Interviewer: The target is the CH-like domain-containing protein from Apatococcus fuscideae: MVQATESAGDIFGYSPPEVASLPNRDTLKWVQGLDLPVALRNPRRDVSNGLLVAGIFFRYFPEDVILTAFPNGTSAKCKQENWRLLKRISAKREIFFEDEIIKKIMQGEPGAATALLEGLHQQLGSRRQRH

The starting nanobody is: QVQLQESGGGLVQPGGSLRLSCAASGTLARLPFLGWYRQAPGKERELVASILSDGSTTYAESVEGRFTISRDNVKNTLYLQMNSLKPEDTAMYYCRDLFRRSWGQGTQVTVSS

Structure prediction before any mutation:
């Protein structure tokens, strides 16, 4: 039974992150090793608008990514445009992910961002970084 | 790298049940986004159920409450439990790693009296 009582976060608007929000250890180490300009602290929040993934793509394919073309906004329109650009890059570089995972990420569904990071790790982890 | 093979389809009367299986050639637990699609004759493939690495599930509205996706990491198998089957559930069913483009041969489910 979820009997979430008055935590410090609820009193001051803080809610603790869910236990299963982070990716597995290998994927987390991989992301941290990329030294991205956007810190991965809460995947649900931090992946939502696509900028963190643009940072990942920049490390592997710097000639395809203009980071200033990915605003760090939270509106649905901002997220949709960012993910549209990422899909174009992913198609060029033979990285596959279904639109359904993108939809879940933009909507903030628990676990979706973590799953994408794990899927990207599986597809990119053996490739050479070029930045 | 991980290959998936569907089984468990068949002919069933309306209101009946079937459980579809999806055997993995590698470690199923490492696949972060899995799902079941179906394709009825003359229609496009549609995603009917999906499961994320954290265990959370999503269902198409047409099957919610009747179908349950699950995985068994010991048996290395993804399942789709289908209850209260209707003629409109008749389709070829496919399991899939949603981070890969490949499709299996599928398993046929036919619901008819």

Designer: All the structures and binding changes we discuss are computed predictions, not observations.

Interviewer: With each chain numbered sequentially, the first design makes P32→N, D54→S, L98→I and R101→E in the binder. P32 rests on target A115 and E118, D54 grazes target A20, P110 and G111, L98 meets target E98, and R101 meets target F96. Is this a better binder than the starting template?

Designer: No, it's predicted to be far poorer, with no reliable pose. The edits trade a proline for asparagine and reverse a charge in CDR3, but their effects can't be separated.

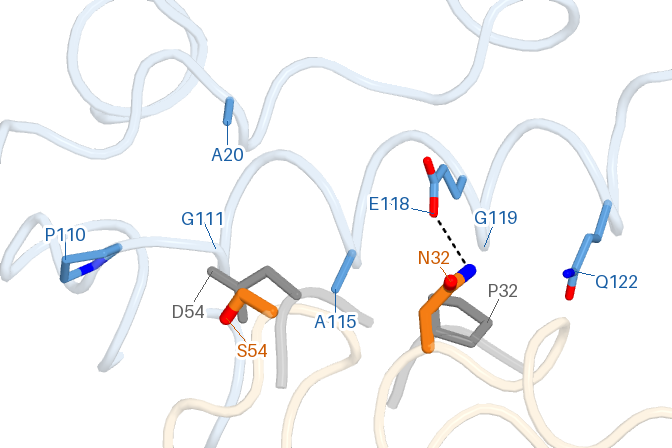
P32→N and D54→S near target P110, G111, A115 and E118, with old side chains gray, new ones orange and target residues blue. Each close-up shows one of several predicted models, with close polar atoms joined by dashes; the text follows the consensus of the predictions, so the two can differ.

Interviewer: Next is R101→P, replacing the CDR3 arginine that lies against target F96. Stronger, weaker or no change?

Designer: Far stronger in the prediction, so this becomes the template. Proline still sits against target F96, and binder F99 gains a backbone hydrogen bond to target Q123. Proline's nonpolar ring suits an aromatic neighbor, and its rigidity may hold the loop in a useful shape.

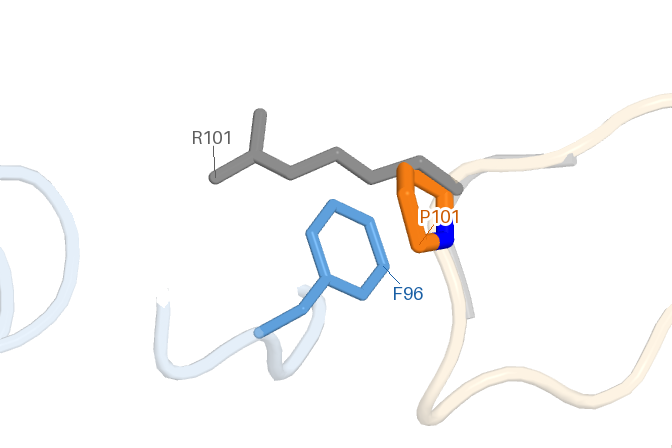
R101→P beside target F96.

Interviewer: Binder L98, also in CDR3, leans on target E98. Would L98→R disrupt binding?

Designer: Yes, predicted binding weakens. Arginine forms salt bridges with target E98 and E100, binder Y37 gains a hydrogen bond to target E98, and binder R96 reaches target F96. But the pose shifts, so the charge pairing may come at the expense of the overall fit.

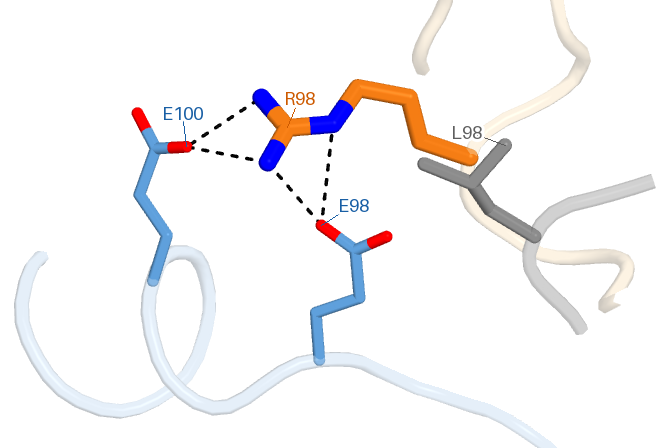
L98→R with target E98 and E100.

Interviewer: Take R30→K, P32→S, T58→N and F99→L. The binder's R30 backbone bonds to target Q122, P32 contacts target A115 and E118, and T58 bonds to target K104. Besides its backbone bond, F99 nestles among target F97, I101, A115, L116 and G119. Is this an improvement?

Designer: No, a large predicted step backward, without a convincing pose. Leucine may fill that hydrophobic patch less well than phenylalanine, though any of these edits could contribute.

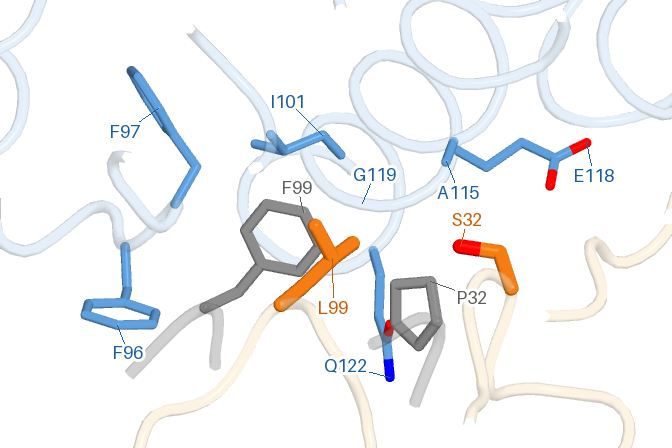
F99→L and P32→S among target F97, I101, A115, E118 and G119.

Interviewer: Binder S50, in CDR2, only brushes target K104. Does S50→G make a better binder?

Designer: No, a far poorer one by prediction, with no dependable placement on the target. Such a faint contact doesn't explain that. Glycine might loosen the structure supporting CDR2.

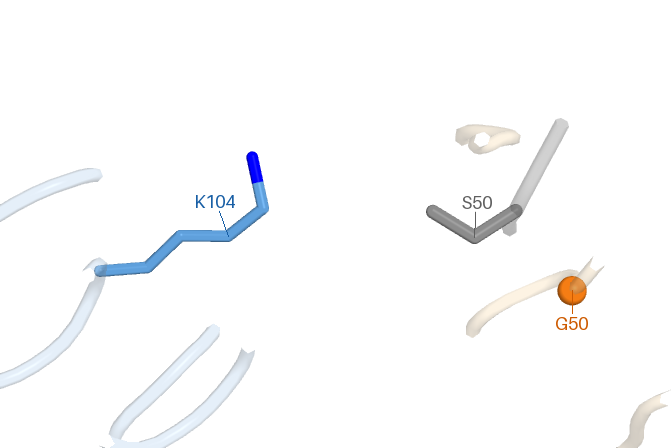
S50→G near target K104.

Interviewer: Now F33→L with D54→E. Binder F33, in CDR1, presses on target I101 and K104, while D54 skims target P110 and G111. Stronger, weaker or unchanged?

Designer: Much weaker, as modelled. Leucine keeps target I101 but loses K104, and E54 remains peripheral. Binder S53 also loses its hydrogen bond to target E118. The aromatic ring may be needed to span both target side chains, although that edit isn't isolated.

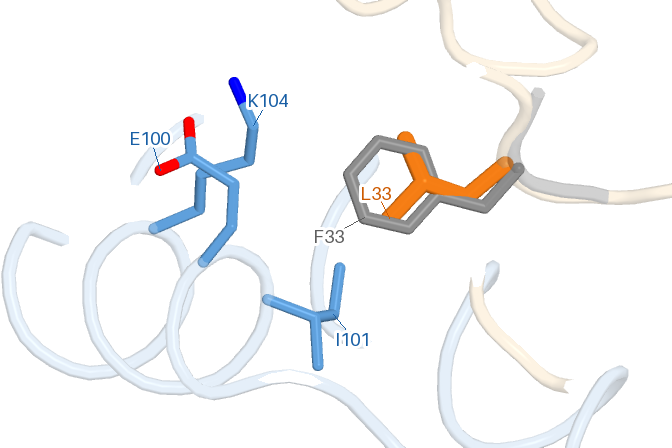
F33→L with target E100, I101 and K104.

Interviewer: Consider L52→D, S56→A, R96→K and P101→I. Binder L52 covers target G111 and A112, S56 grazes target P110, R96 forms a salt bridge with target E98, and P101 meets target F96. Would these disrupt binding?

Designer: Yes, severely in the prediction, and no clear pose emerges. Putting a charge on a nonpolar contact and giving up proline's rigidity are both plausible costs.

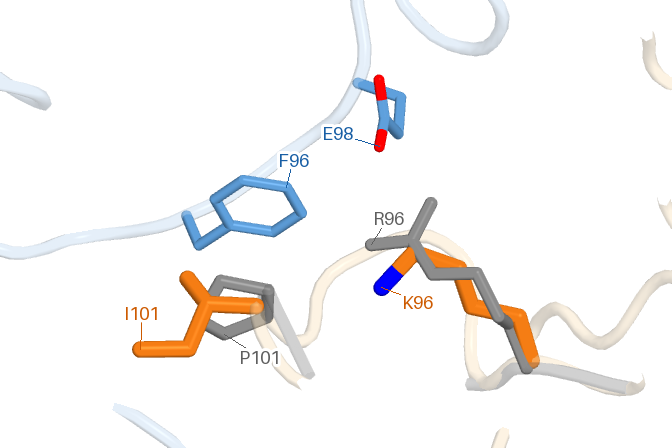
P101→I and R96→K near target F96 and E98, with the variant laid onto the earlier design's pose.

Interviewer: What about R30→F with R100→W? Binder R30 bonds through its backbone to target Q122, and R100 hardly reaches target F96. Do they improve on the template?

Designer: No, they're a large computed step backward, and the pose is uncertain. The old contacts don't explain it, though two new aromatic rings may be hard to accommodate.

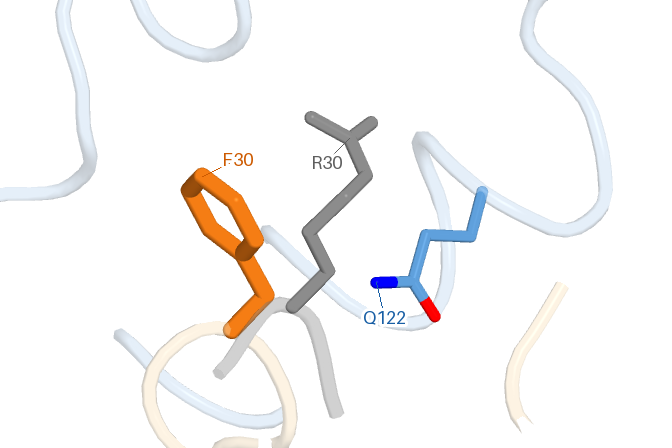
R30→F beside target Q122.

Interviewer: L31→N and D54→Y replace binder residues lightly touching the target, the first at Q122 and the second at P110 and G111. Is this version better?

Designer: No, it's predicted to be poorer. N31 still grazes target Q122, but the pose moves and Y54 brushes target V19 and E118. Binder S56 gains a hydrogen bond to target E109, while S53 loses its bond to target E118. Tyrosine's bulk may encourage the shift.

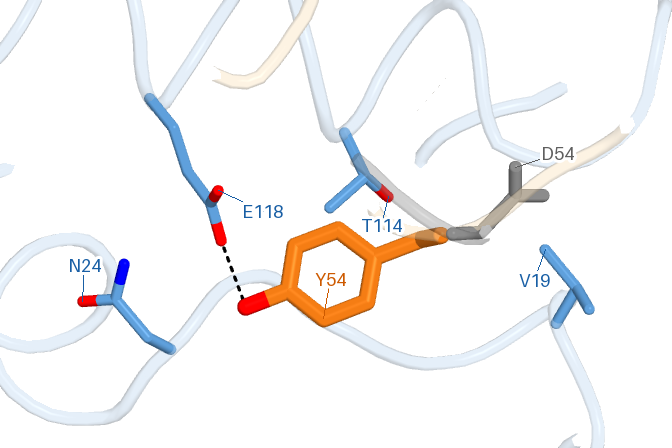
D54→Y near target V19, N24, T114 and E118, with the old binder laid onto the new pose.

Interviewer: Then come R30→S and T58→S, at binder positions that hydrogen-bond to target Q122 and K104 respectively. Stronger, weaker or no change?

Designer: Stronger, by prediction, and both edits enter the template. Both bonds survive, since S30 uses its backbone and S58 keeps a hydroxyl. The larger side chains seem unnecessary, but the contacts don't reveal why the design improves or which edit helps.

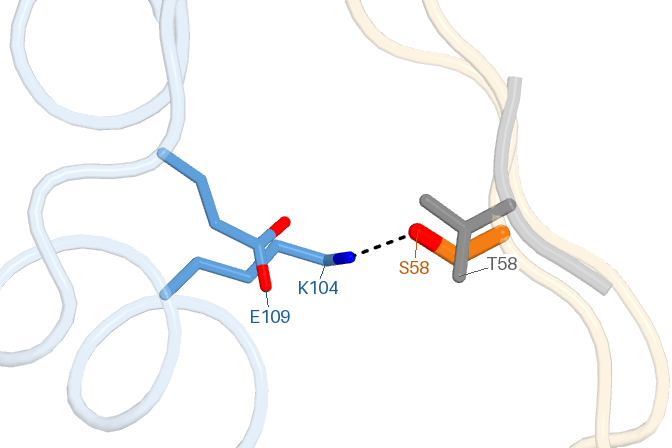
T58→S with target K104 and E109.

Interviewer: In CDR1, binder L31 skims target Q122, and P32 rests on target A115 and E118. Would L31→T with P32→I disrupt binding?

Designer: Yes, modelled binding falls sharply. T31 has no stable contact, while I32 adds target Q122. Binder Y37, R96 and L98 gain contacts with target E98, but L52 leaves target A112, and the S53 and F99 hydrogen bonds to target E118 and Q123 disappear. Replacing proline may reshape CDR1 and unsettle its neighbors.

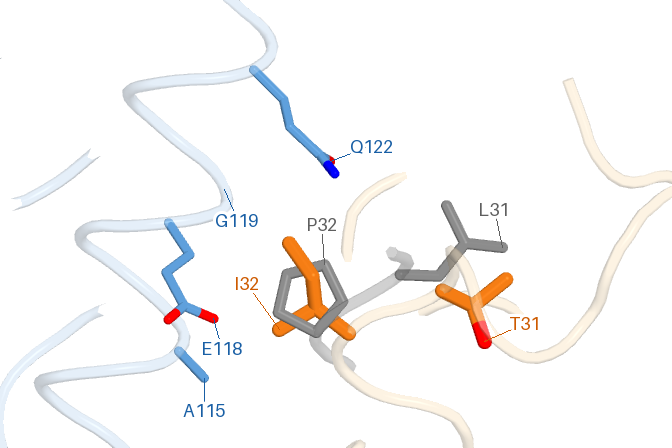
P32→I and L31→T near target A115, E118, G119 and Q122.

Interviewer: D54→G removes the CDR2 side chain that brushes target P110 and G111. Is that an improvement?

Designer: No, the predictions are roughly equal, so the template keeps D54. Glycine makes no lasting contact, and binder S56 gains a hydrogen bond to target E109. The aspartate probably contributes little.

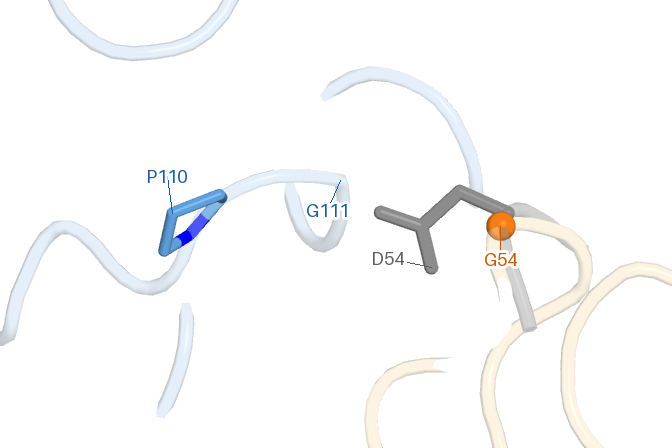
D54→G beside target P110 and G111.

Interviewer: Next are L31→F, S50→H, L52→F and R96→L. Binder L31 and S50 graze target Q122 and K104 respectively, L52 covers target G111 and A112, and R96 pairs with target E98. Is this the better binder?

Designer: No, it's expected to be far poorer, with no trustworthy pose. Leucine cannot keep the salt bridge, and three new rings could crowd the interface.

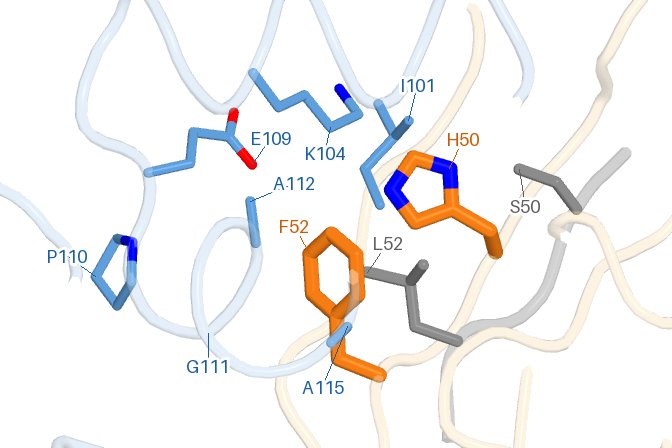
L52→F and S50→H near target K104, G111 and A112.

Interviewer: How would you sort L31→I, S53→G, S56→N and L98→M: stronger, weaker or unchanged? Binder L31 skims target Q122, S53 bonds to target E118, S56 brushes target P110, and L98 leans on target E98.

Designer: Stronger in the prediction, making this the template. N56 hydrogen-bonds to the backbone of target P110, and M98 stays against target E98. I31 and G53 make no persistent contact, so the serine's bond appears dispensable. Flexible methionine may fit more comfortably, but no single edit can take the credit.

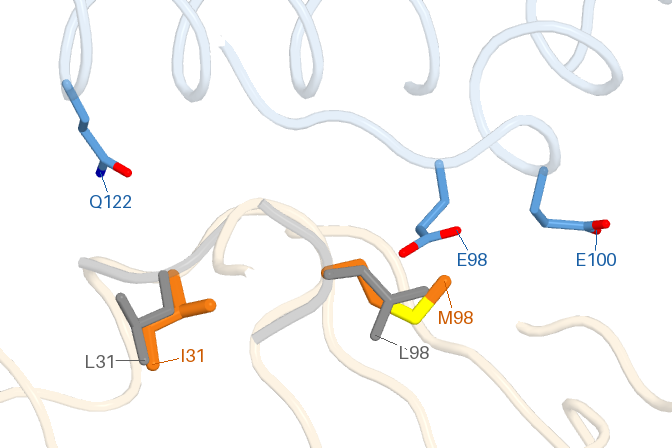
L98→M and L31→I with target E98, E100 and Q122.

Interviewer: Now P32→L, L52→R, D54→G and S58→V. Binder P32 sits on target A115 and E118, L52 on target G111 and A112, D54 grazes target S21, P110 and G111, and S58 bonds to target K104. Would binding be disrupted?

Designer: Yes, heavily, according to the prediction, which finds no reliable pose. Valine lacks the bonding hydroxyl, and leucine and arginine may fit poorly against the target's small residues.

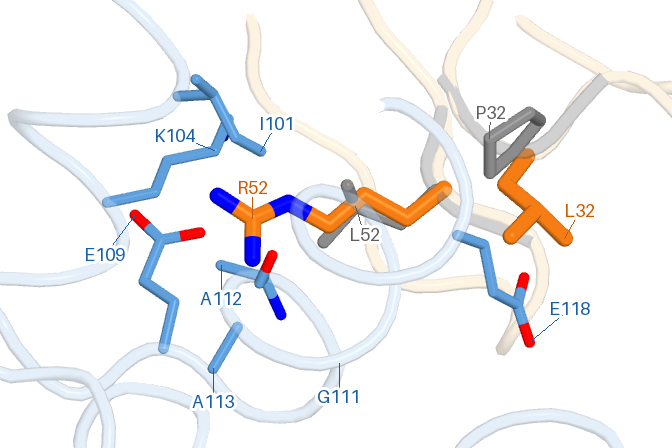
L52→R and P32→L near target G111, A112 and E118, with the variant laid onto the earlier design's pose.

Interviewer: N56→S restores serine where the binder bonds to the backbone of target P110. Does it improve things?

Designer: No, predicted binding is about equal, and N56 stays. Serine only skims target E109 and P110, and binder L52 loses its contact with target G111. That suggests asparagine's bond wasn't the main source of the earlier gain.

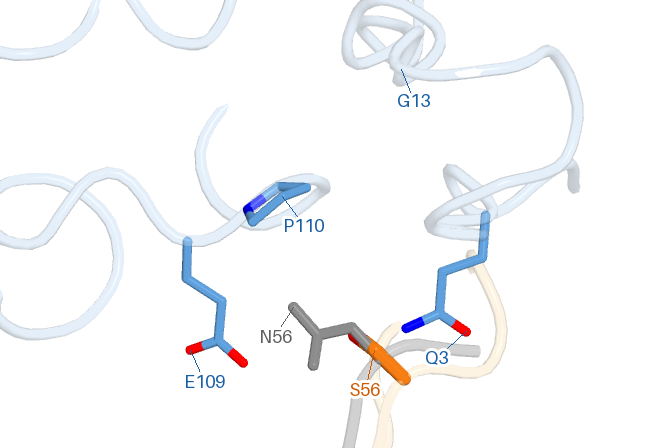
N56→S near target E109 and P110.

Interviewer: Take F33→G with F99→I. Binder F33 covers target E100, I101 and K104. F99 sits among target F97, I101, A115, L116 and G119, with its backbone bonded to target Q123. Is this a better binder?

Designer: No, it's computed to be far poorer. G33 loses steady contact, and I99 retains packing only against target G119. New backbone bonds, from binder I99 to target F97 and binder M98 to target E98, apparently cannot replace the aromatic packing.

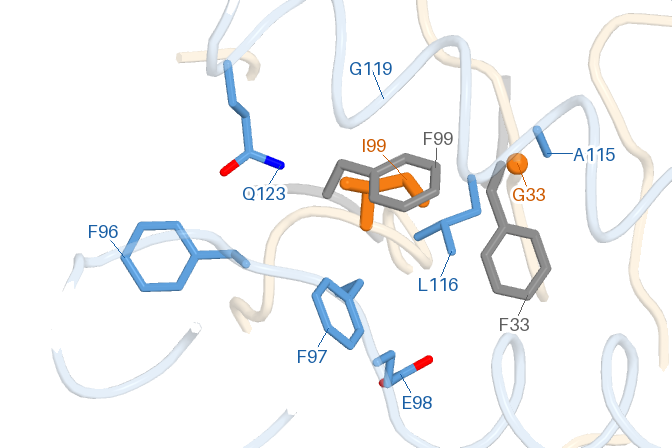
F99→I and F33→G with target F97, E98, A115, L116, G119 and Q123.

Interviewer: Which design is best overall?

Designer: The one carrying R30→S, L31→I, S53→G, S56→N, T58→S, L98→M and R101→P. It has a confidently modelled interface and is predicted to bind far better than the start.

Its sequence is: QVQLQESGGGLVQPGGSLRLSCAASGTLASIPFLGWYRQAPGKERELVASILGDGNTSYAESVEGRFTISRDNVKNTLYLQMNSLKPEDTAMYYCRDMFRPSWGQGTQVTVSS

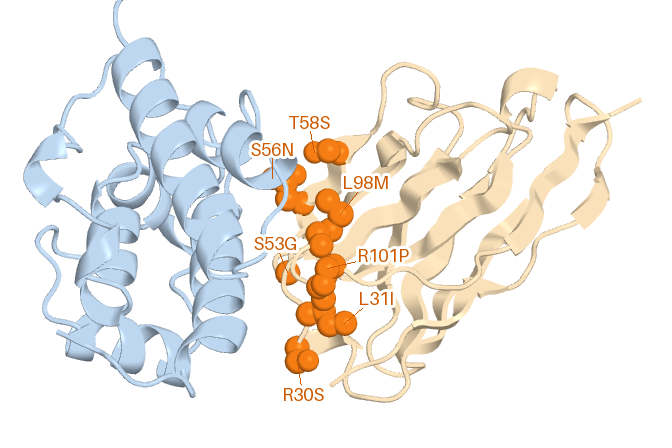
The whole final complex, with the target pale blue, the binder pale orange and side chains that differ from the start as orange spheres.

Interviewer: So what does this target want from a binder?

Designer: The predictions favor aromatic rings at binder positions 33 and 99, covering the target's helices around I101, K104, A115 and L116. They also favor proline at binder 101 against target F96, the only gain traced to a single edit.

Around that core, the favored binders keep compact P32, nonpolar L52, R96 paired with target E98, and a hydroxyl at 58 for target K104, though this evidence comes from combined edits. Binder 98 suits leucine or methionine, serine suffices at 30 and 56, and 54 tolerates glycine.

The predictions argue against glycine at binder 50, arginine at binder 98, and combinations that shrink the aromatic rings or replace P32. Preserving the packing and pose appears to matter more than adding hydrogen bonds or salt bridges.